Engineer: The target is a DUF596 domain-containing protein from Pseudomonas: MNTINDDLYNLILESAYGFDTGSLWLSILNEFPDESLDNRKEIFLDVMSRLLKEGKARLALQVYLEGSTDDQINQFRDAWPQWDDIDEDTFWVRKDGVACTPGGLVWVYENGAEVWT

The starting nanobody, numbered sequentially along its chain, is: QVQLVETGGGLVQTGGSLRLSCKASGRTDSILVMGWFRQAPGKERDFVAKIYVRFRLSTYADSVKGRFTISRDNASNMVYLLMNNLKPEDTAVYYCAAALPFRGYSREPESYDYWGQGTQVTVSS

A model of the two together, with the target as the first chain:
């Protein structure tokens, strides 16, 4: 079971809202310390899917990603690193520390501003 | 524009303890992570431990798990490394390091933006 309730969703966002995908991953590690890495991955993808569906965030790599929410989430799922290649707190970085996720978070605010991370 | 200064190194017997301190100064409000690396003679600079400053998350190299503890004092911008049950193989120059967002997620030295001068820890037999 990887779907989280509203209270846990809001708790994750207290520390991750407005920040990059790496901060979202760290928030999930912090809130779910006893979960497997595979389950934390599914929680991450569920939170991302919900942010996109609710219009709170978009994903972009130089330009906004295209396709449905599910298409975009599957890009993350398909490109996810092997656990043996990274440490549990490491999130999708090269050895030089540069992130290489399929997209980064762009936060969508009530005043219409979209803030790229 | 961040300066890191280590203190607390020294000579200690096998089984002993030391506490290293790292003071961050300058523009510290953007730091994602602070951590410790060490470099023994003839070896690469190796990850020891890190703490994510906005989260209550600390991680450790396998070789120091259960013996070393990293902690942070938010009020003073201090990070500590308490090293217990020290072994001769812990002998190294210990470096404090810090990284801004998009960096510091890797445990490789290349992902860190700022470094201290280093402090020598020597563990005698």
């Amino acid at each position: 079971m990887n779907t989280i309730n509203d209270d846990l969703y809001n708790l994750i966002l207290e520390s991750a809202y407005g920040f990059d995908t790496g901060s979202l991953w760290l928030s999930i590690l912090n809130e779910f310390p006893d979960e497997s890495l595979d389950n934390r991955k599914e929680i991450f993808l569920d939170v991302m899917s919900r942010l996109l569906k609710e219009g709170k965030a978009r994903l972009a790599l130089q330009v906004y990603l295209e396709g449905s929410t599910d298409d975009q989430i599957n890009q993350f799922r398909d490109a996810w690193p092997q656990w043996d290649d990274i440490d549990e707190d490491t999130f999708w970085v090269r050895k030089d520390g540069v992130a290489c996720t399929p997209g980064g978070l762009v936060w969508v605010y009530e005043n219409g501003a979209e803030v790229w991370t | 524009q961040v300066q890191l200064v280590e203190t607390g190194g020294g000579l200690v017997q096998t089984g002993g303890s030391l506490r290293l301190s790292c003071k961050a100064s300058g523009r510290t409000d953007s730091i994602l992570v602070m951590g410790w690396f060490r470099q023994a003679p003839g070896k690469e600079r190796d990850f020891v431990a890190k703490i994510y400053v906005r989260f209550r998350l600390s991680t450790y190299a396998d070789s120091v798990k259960g013996r070393f503890t990293i902690s942070r004092d938010n009020a003073s911008n201090m990070v500590y490394l308490l090293m217990n049950n020290l072994k001769p193989e812990d002998t190294a120059v210990y470096y404090c390091a810090a990284a801004l967002p998009f960096r510091g997620y890797s445990r490789e030295p290349e992902s860190y933006d700022y470094w201290g001068q280093g402090t020598q820890v020597t563990v005698s037999s």

Where does it sit?

Analyst: Its CDR2 lies against a helical patch around target Leu26. CDR2 and CDR3 also reach loops bearing target Asp20, Asp87 and Asp89. All structures and binding effects here are computed, not measured.

Engineer: Does swapping binder arginine 54 to asparagine retain, exceed or fall short of the starting binding?

Analyst: It falls far short in the prediction. In CDR2, Arg54 packs on target Phe19 and hydrogen-bonds to Ser23. Asparagine may be too short to do both, and no reliable pose emerges.

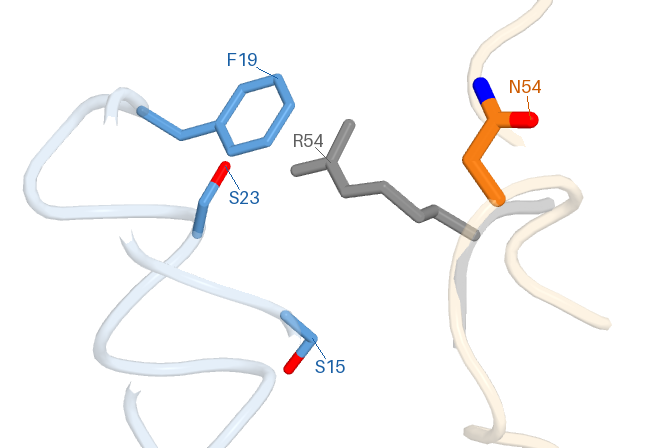
Arginine 54 to asparagine near target Ser15, Phe19 and Ser23, with old side chains gray, new ones orange and target residues blue. These views use one predicted model apiece and draw its polar contacts as dashes; only those that persist from model to model count as bonds in the text.

Engineer: Do phenylalanine 55 to leucine, arginine 56 to asparagine and glutamate 110 to aspartate reduce the binder's hold?

Analyst: Yes, the predicted hold drops sharply, and placement becomes uncertain. Phe55 in CDR2 covers target Ser15, Ser23, Leu26 and Ser27, whereas Arg56 only grazes Asn30 and Glu110 in CDR3 has no lasting contact. Losing the ring is the likeliest cause, though the swaps come together.

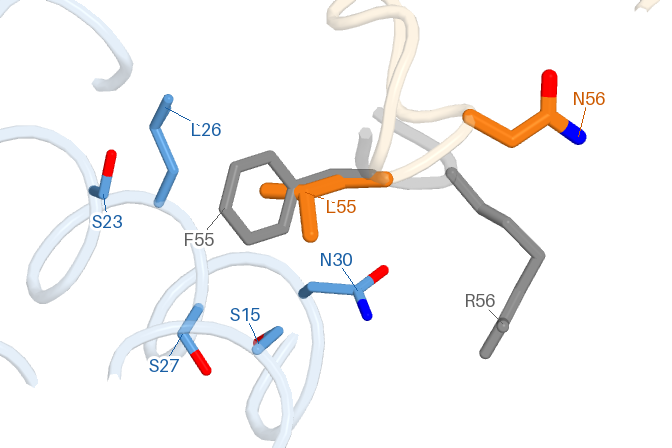
Phenylalanine 55 to leucine and arginine 56 to asparagine, overlaid on the earlier pose near target Leu26 and Asn30.

Engineer: Should I worry about phenylalanine 55 to threonine alone?

Analyst: Yes, binding is predicted to worsen greatly, with no dependable pose. A small polar side chain probably cannot cover the stretch of helix that the ring does.

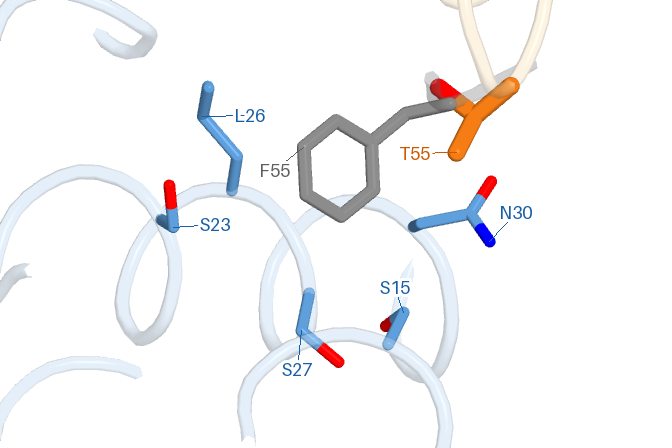
Phenylalanine 55 to threonine, overlaid on the earlier pose near target Ser23, Leu26 and Ser27.

Engineer: How does arginine 54 to isoleucine compare with the running best?

Analyst: Its predicted binding falls far short, and the pose is unresolved. Isoleucine could suit target Phe19, but its side chain cannot hydrogen-bond to Ser23.

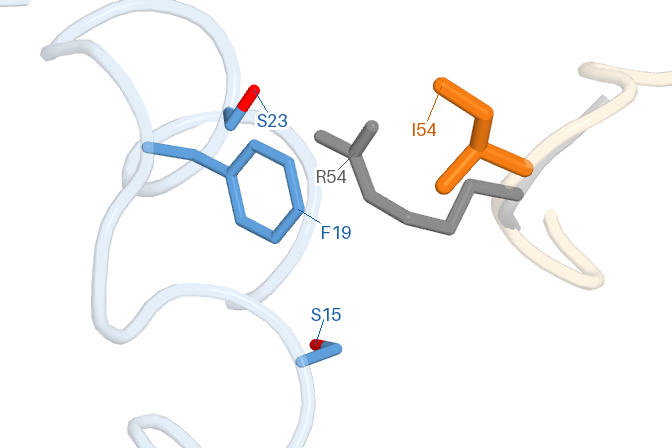
Arginine 54 to isoleucine near target Ser15, Phe19 and Ser23.

Engineer: Do phenylalanine 55 to tyrosine, leucine 57 to alanine and serine 111 to lysine loosen the hold?

Analyst: Yes, severely, according to the model, which finds no convincing pose. Tyrosine adds a hydroxyl to a packed ring, while alanine removes most of the CDR2 side chain resting on target Leu26, Leu29 and Asn30. Ser111 in CDR3 only skims target Lys95 through Gly97, where lysine would add bulk and charge. Their effects cannot be separated.

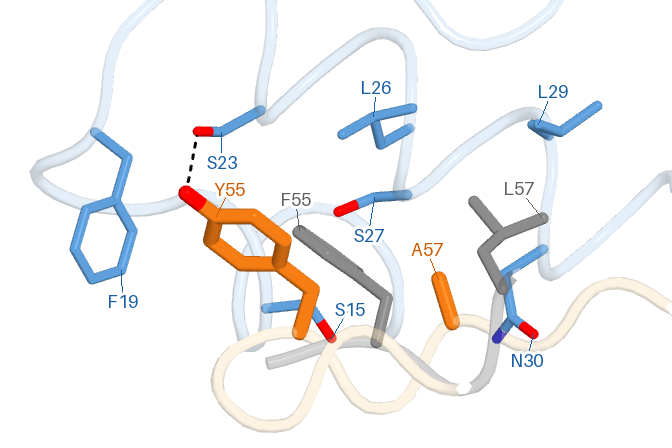
Phenylalanine 55 to tyrosine and leucine 57 to alanine near target Leu26, Leu29 and Asn30.

Engineer: Could tyrosine 52 to valine, tyrosine 105 to histidine and arginine 107 to tyrosine wreck binding?

Analyst: Yes, this design is predicted to be much worse and has no settled pose. Tyr52 in CDR2 packs on target Leu26 and hydrogen-bonds to Asp89. In CDR3, Tyr105 hydrogen-bonds to target Asp20 and the Ser23 backbone, and Arg107 forms salt bridges with Asp87 and Asp89. Disturbing so many partners of acidic residues plausibly explains it.

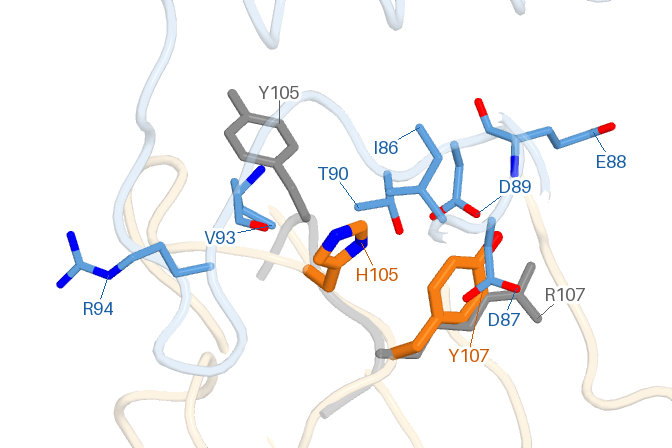
Tyrosine 105 to histidine and arginine 107 to tyrosine, overlaid on the earlier pose near target Asp87, Asp89 and Val93.

Engineer: Does tyrosine 105 to isoleucine alone match the running best?

Analyst: It falls short in the prediction. Both hydrogen bonds disappear, along with packing on target Gly22, Leu26 and Val93. Isoleucine rests on Thr90 as the pose shifts, and binder Phe55 picks up target Asn30. This position seems to need reach and a polar tip.

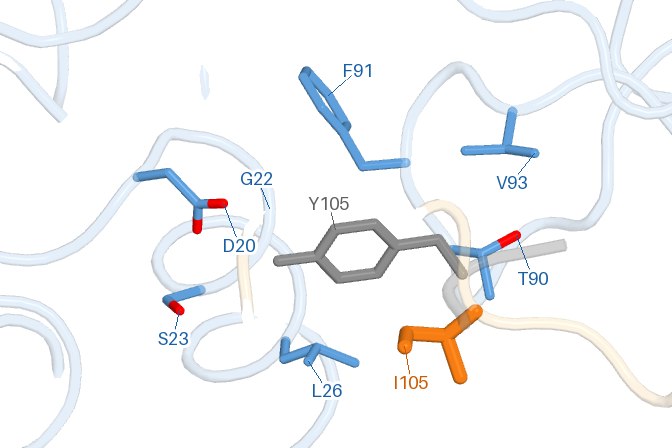
Tyrosine 105 to isoleucine near target Asp20, Gly22, Thr90 and Val93.

Engineer: Does leucine 32 to glutamine weaken the hold?

Analyst: No, the modelled hold becomes firmer, making this the running best. In CDR1, Leu32 brushes target Leu26, while Gln32 brushes Ser23. A polar group may suit this edge, but such faint contacts do not explain the gain.

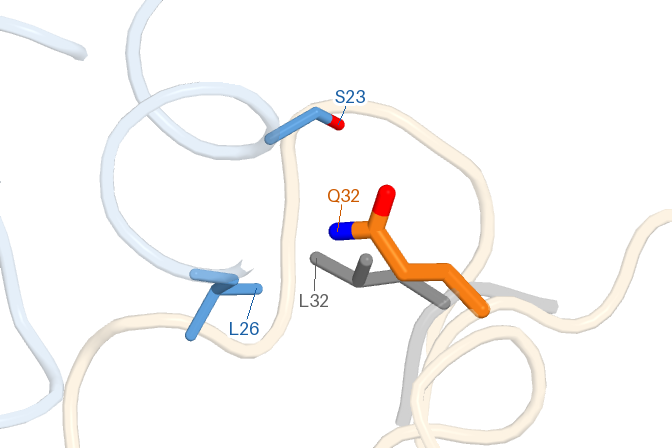
Leucine 32 to glutamine near target Ser23 and Leu26.

Engineer: Should lysine 50 to aspartate, arginine 54 to tyrosine and arginine 103 to tryptophan concern me?

Analyst: Yes, predicted binding deteriorates badly, leaving no trustworthy pose. Lys50 in CDR2 forms a salt bridge with target Asp89, which aspartate would likely repel. Arg54 now hydrogen-bonds to the target's Ser15 backbone as well as Ser23, and Arg103 in CDR3 to its Asp96 backbone. Rigid rings may not reproduce those bonds, but no single swap can be blamed.

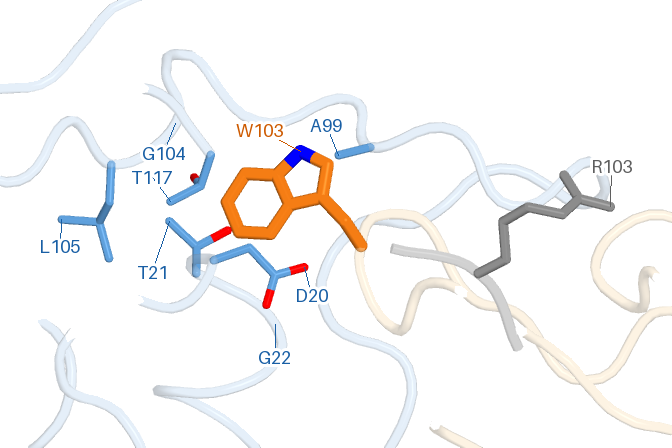
Arginine 103 to tryptophan, overlaid on the earlier pose near target Asp20, Ala99 and Thr117.

Engineer: Where does phenylalanine 55 to glycine stand against the running best?

Analyst: Far short in predicted binding, with its placement undetermined. The ring spans target Ser15, Ser23, Leu26, Ser27 and Asn30. Glycine offers no side chain to pack and may also loosen the loop.

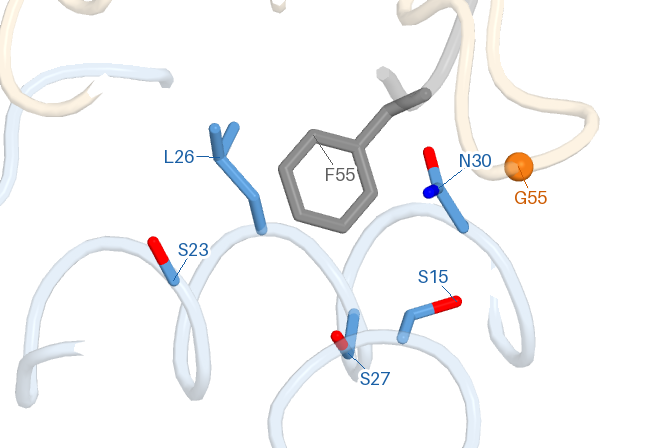
Phenylalanine 55 to glycine near target Ser15, Leu26 and Asn30.

Engineer: With Gln32 in place, does arginine 54 to isoleucine reduce the hold?

Analyst: Yes, the computed hold is greatly reduced. Isoleucine still packs on target Phe19 but loses the hydrogen bonds to Ser15 and Ser23, suggesting that packing alone is insufficient.

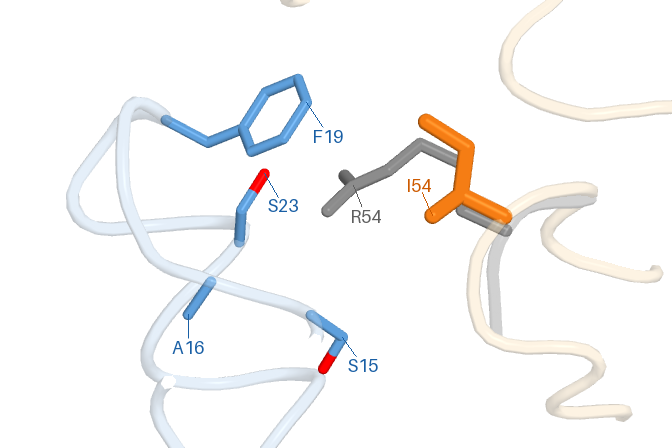
Arginine 54 to isoleucine near target Ser15, Ala16, Phe19 and Ser23.

Engineer: Is threonine 59 to tyrosine cause for worry?

Analyst: No, it is predicted to enhance binding and joins Gln32 in the running best. Thr59 in CDR2 packs only on target Asp89. Tyrosine keeps that contact and reaches Glu88, adding packing and a hydrogen bond that probably account for the gain. Meanwhile, binder Leu57 settles against target Asn30, and Phe55 leaves Ser23.

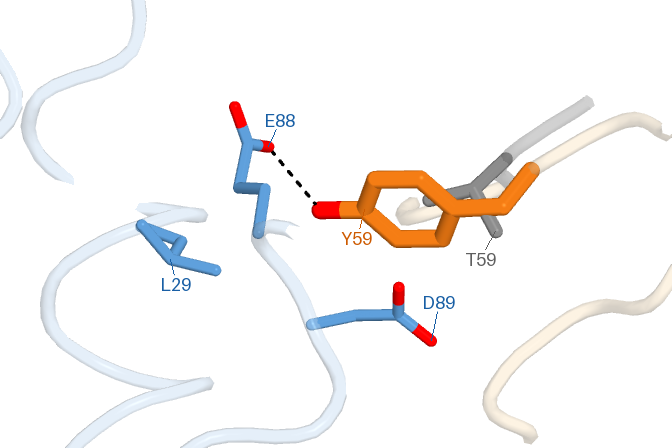
Threonine 59 to tyrosine near target Leu29, Glu88 and Asp89.

Engineer: Do valine 33 to alanine, proline 101 to glycine and tyrosine 105 to glutamine together retain the binding of the running best?

Analyst: They exceed it in the prediction, and all three carry forward. Positions 33 in CDR1 and 101 in CDR3 make no consistent contact before or after. Gln105 gives up tyrosine's bonds to target Asp20 and Ser23 for bonds to the Gly22 and Asp89 backbones, still packing on Gly22, Leu26, Thr90 and Val93.

Elsewhere, binder Gln32 packs on target Leu26, the Arg56 backbone hydrogen-bonds to Asn30, and Phe102 trades Thr117 for Gly22. Glutamine's polar tip may help, but so might changes in loop shape from the other swaps.

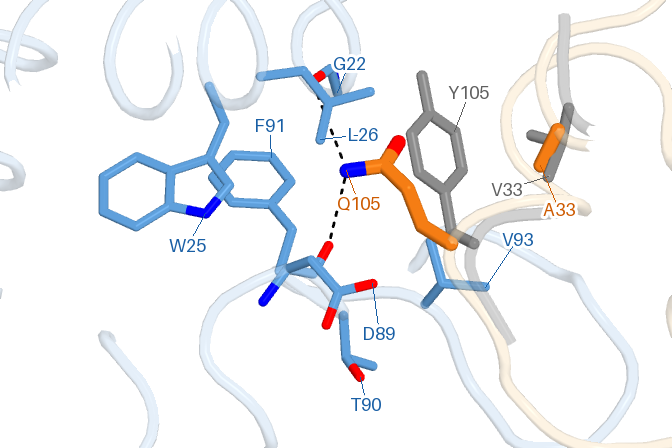
Tyrosine 105 to glutamine and valine 33 to alanine near target Gly22, Leu26, Asp89 and Val93.

Engineer: Does phenylalanine 55 to valine lessen the hold?

Analyst: Yes, the predicted hold is weaker. Valine keeps target Leu26 and Asn30 but misses Ser15 and Ser27, presumably because it is smaller. Binder Gln32 gains a hydrogen bond to target Ser23, while Gln105 loses Val93.

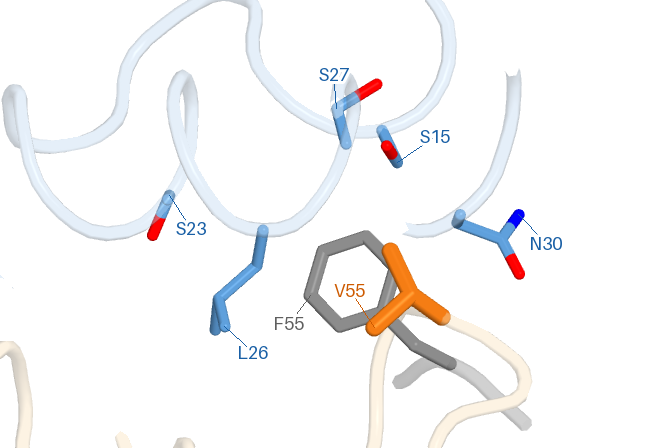
Phenylalanine 55 to valine near target Ser15, Leu26, Ser27 and Asn30.

Engineer: Should I be uneasy about phenylalanine 102 to tyrosine?

Analyst: No, it seems to leave predicted binding about the same, and the running best keeps Phe102. That CDR3 ring packs on target Asp20, Gly22, Phe91, Val93 and Ala99. Tyrosine keeps only the last two, so the contacts do not explain the tie.

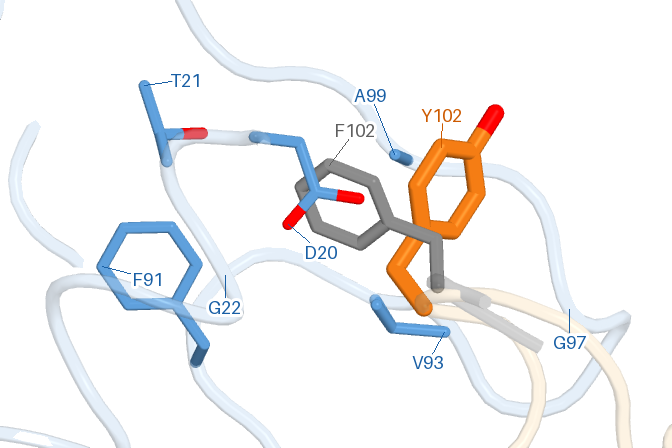
Phenylalanine 102 to tyrosine near target Phe91, Val93 and Ala99.

Engineer: Which design comes out best overall?

Analyst: The one with Gln32, Ala33, Tyr59, Gly101 and Gln105. Its interface is confidently modelled, and its predicted binding is far better than the start's: QVQLVETGGGLVQTGGSLRLSCKASGRTDSIQAMGWFRQAPGKERDFVAKIYVRFRLSYYADSVKGRFTISRDNASNMVYLLMNNLKPEDTAVYYCAAALGFRGQSREPESYDYWGQGTQVTVSS

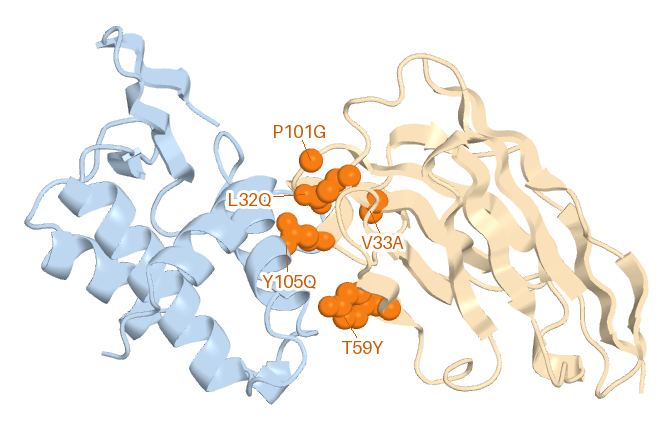
The whole final complex, with the target pale blue, the binder pale orange and side chains differing from the start as orange spheres.

Engineer: What does this target want from a binder?

Analyst: On the helical patch, the predictions favor a broad ring at binder position 55, hydrophobic Leu57 beside it, and Arg54 combining reach with hydrogen bonding. Toward the acidic loop, they favor Tyr59 for target Glu88 and keeping Lys50, Tyr52 and Arg107 around Asp89, although those three change only in combinations.

They also favor glutamine at binder position 32 and, alongside Ala33 and Gly101, at 105. Position 102 accepts phenylalanine or tyrosine. They argue against shrinking Phe55, replacing Arg54, putting a purely hydrophobic side chain at 105, and probably against facing the target's aspartates with negative charge.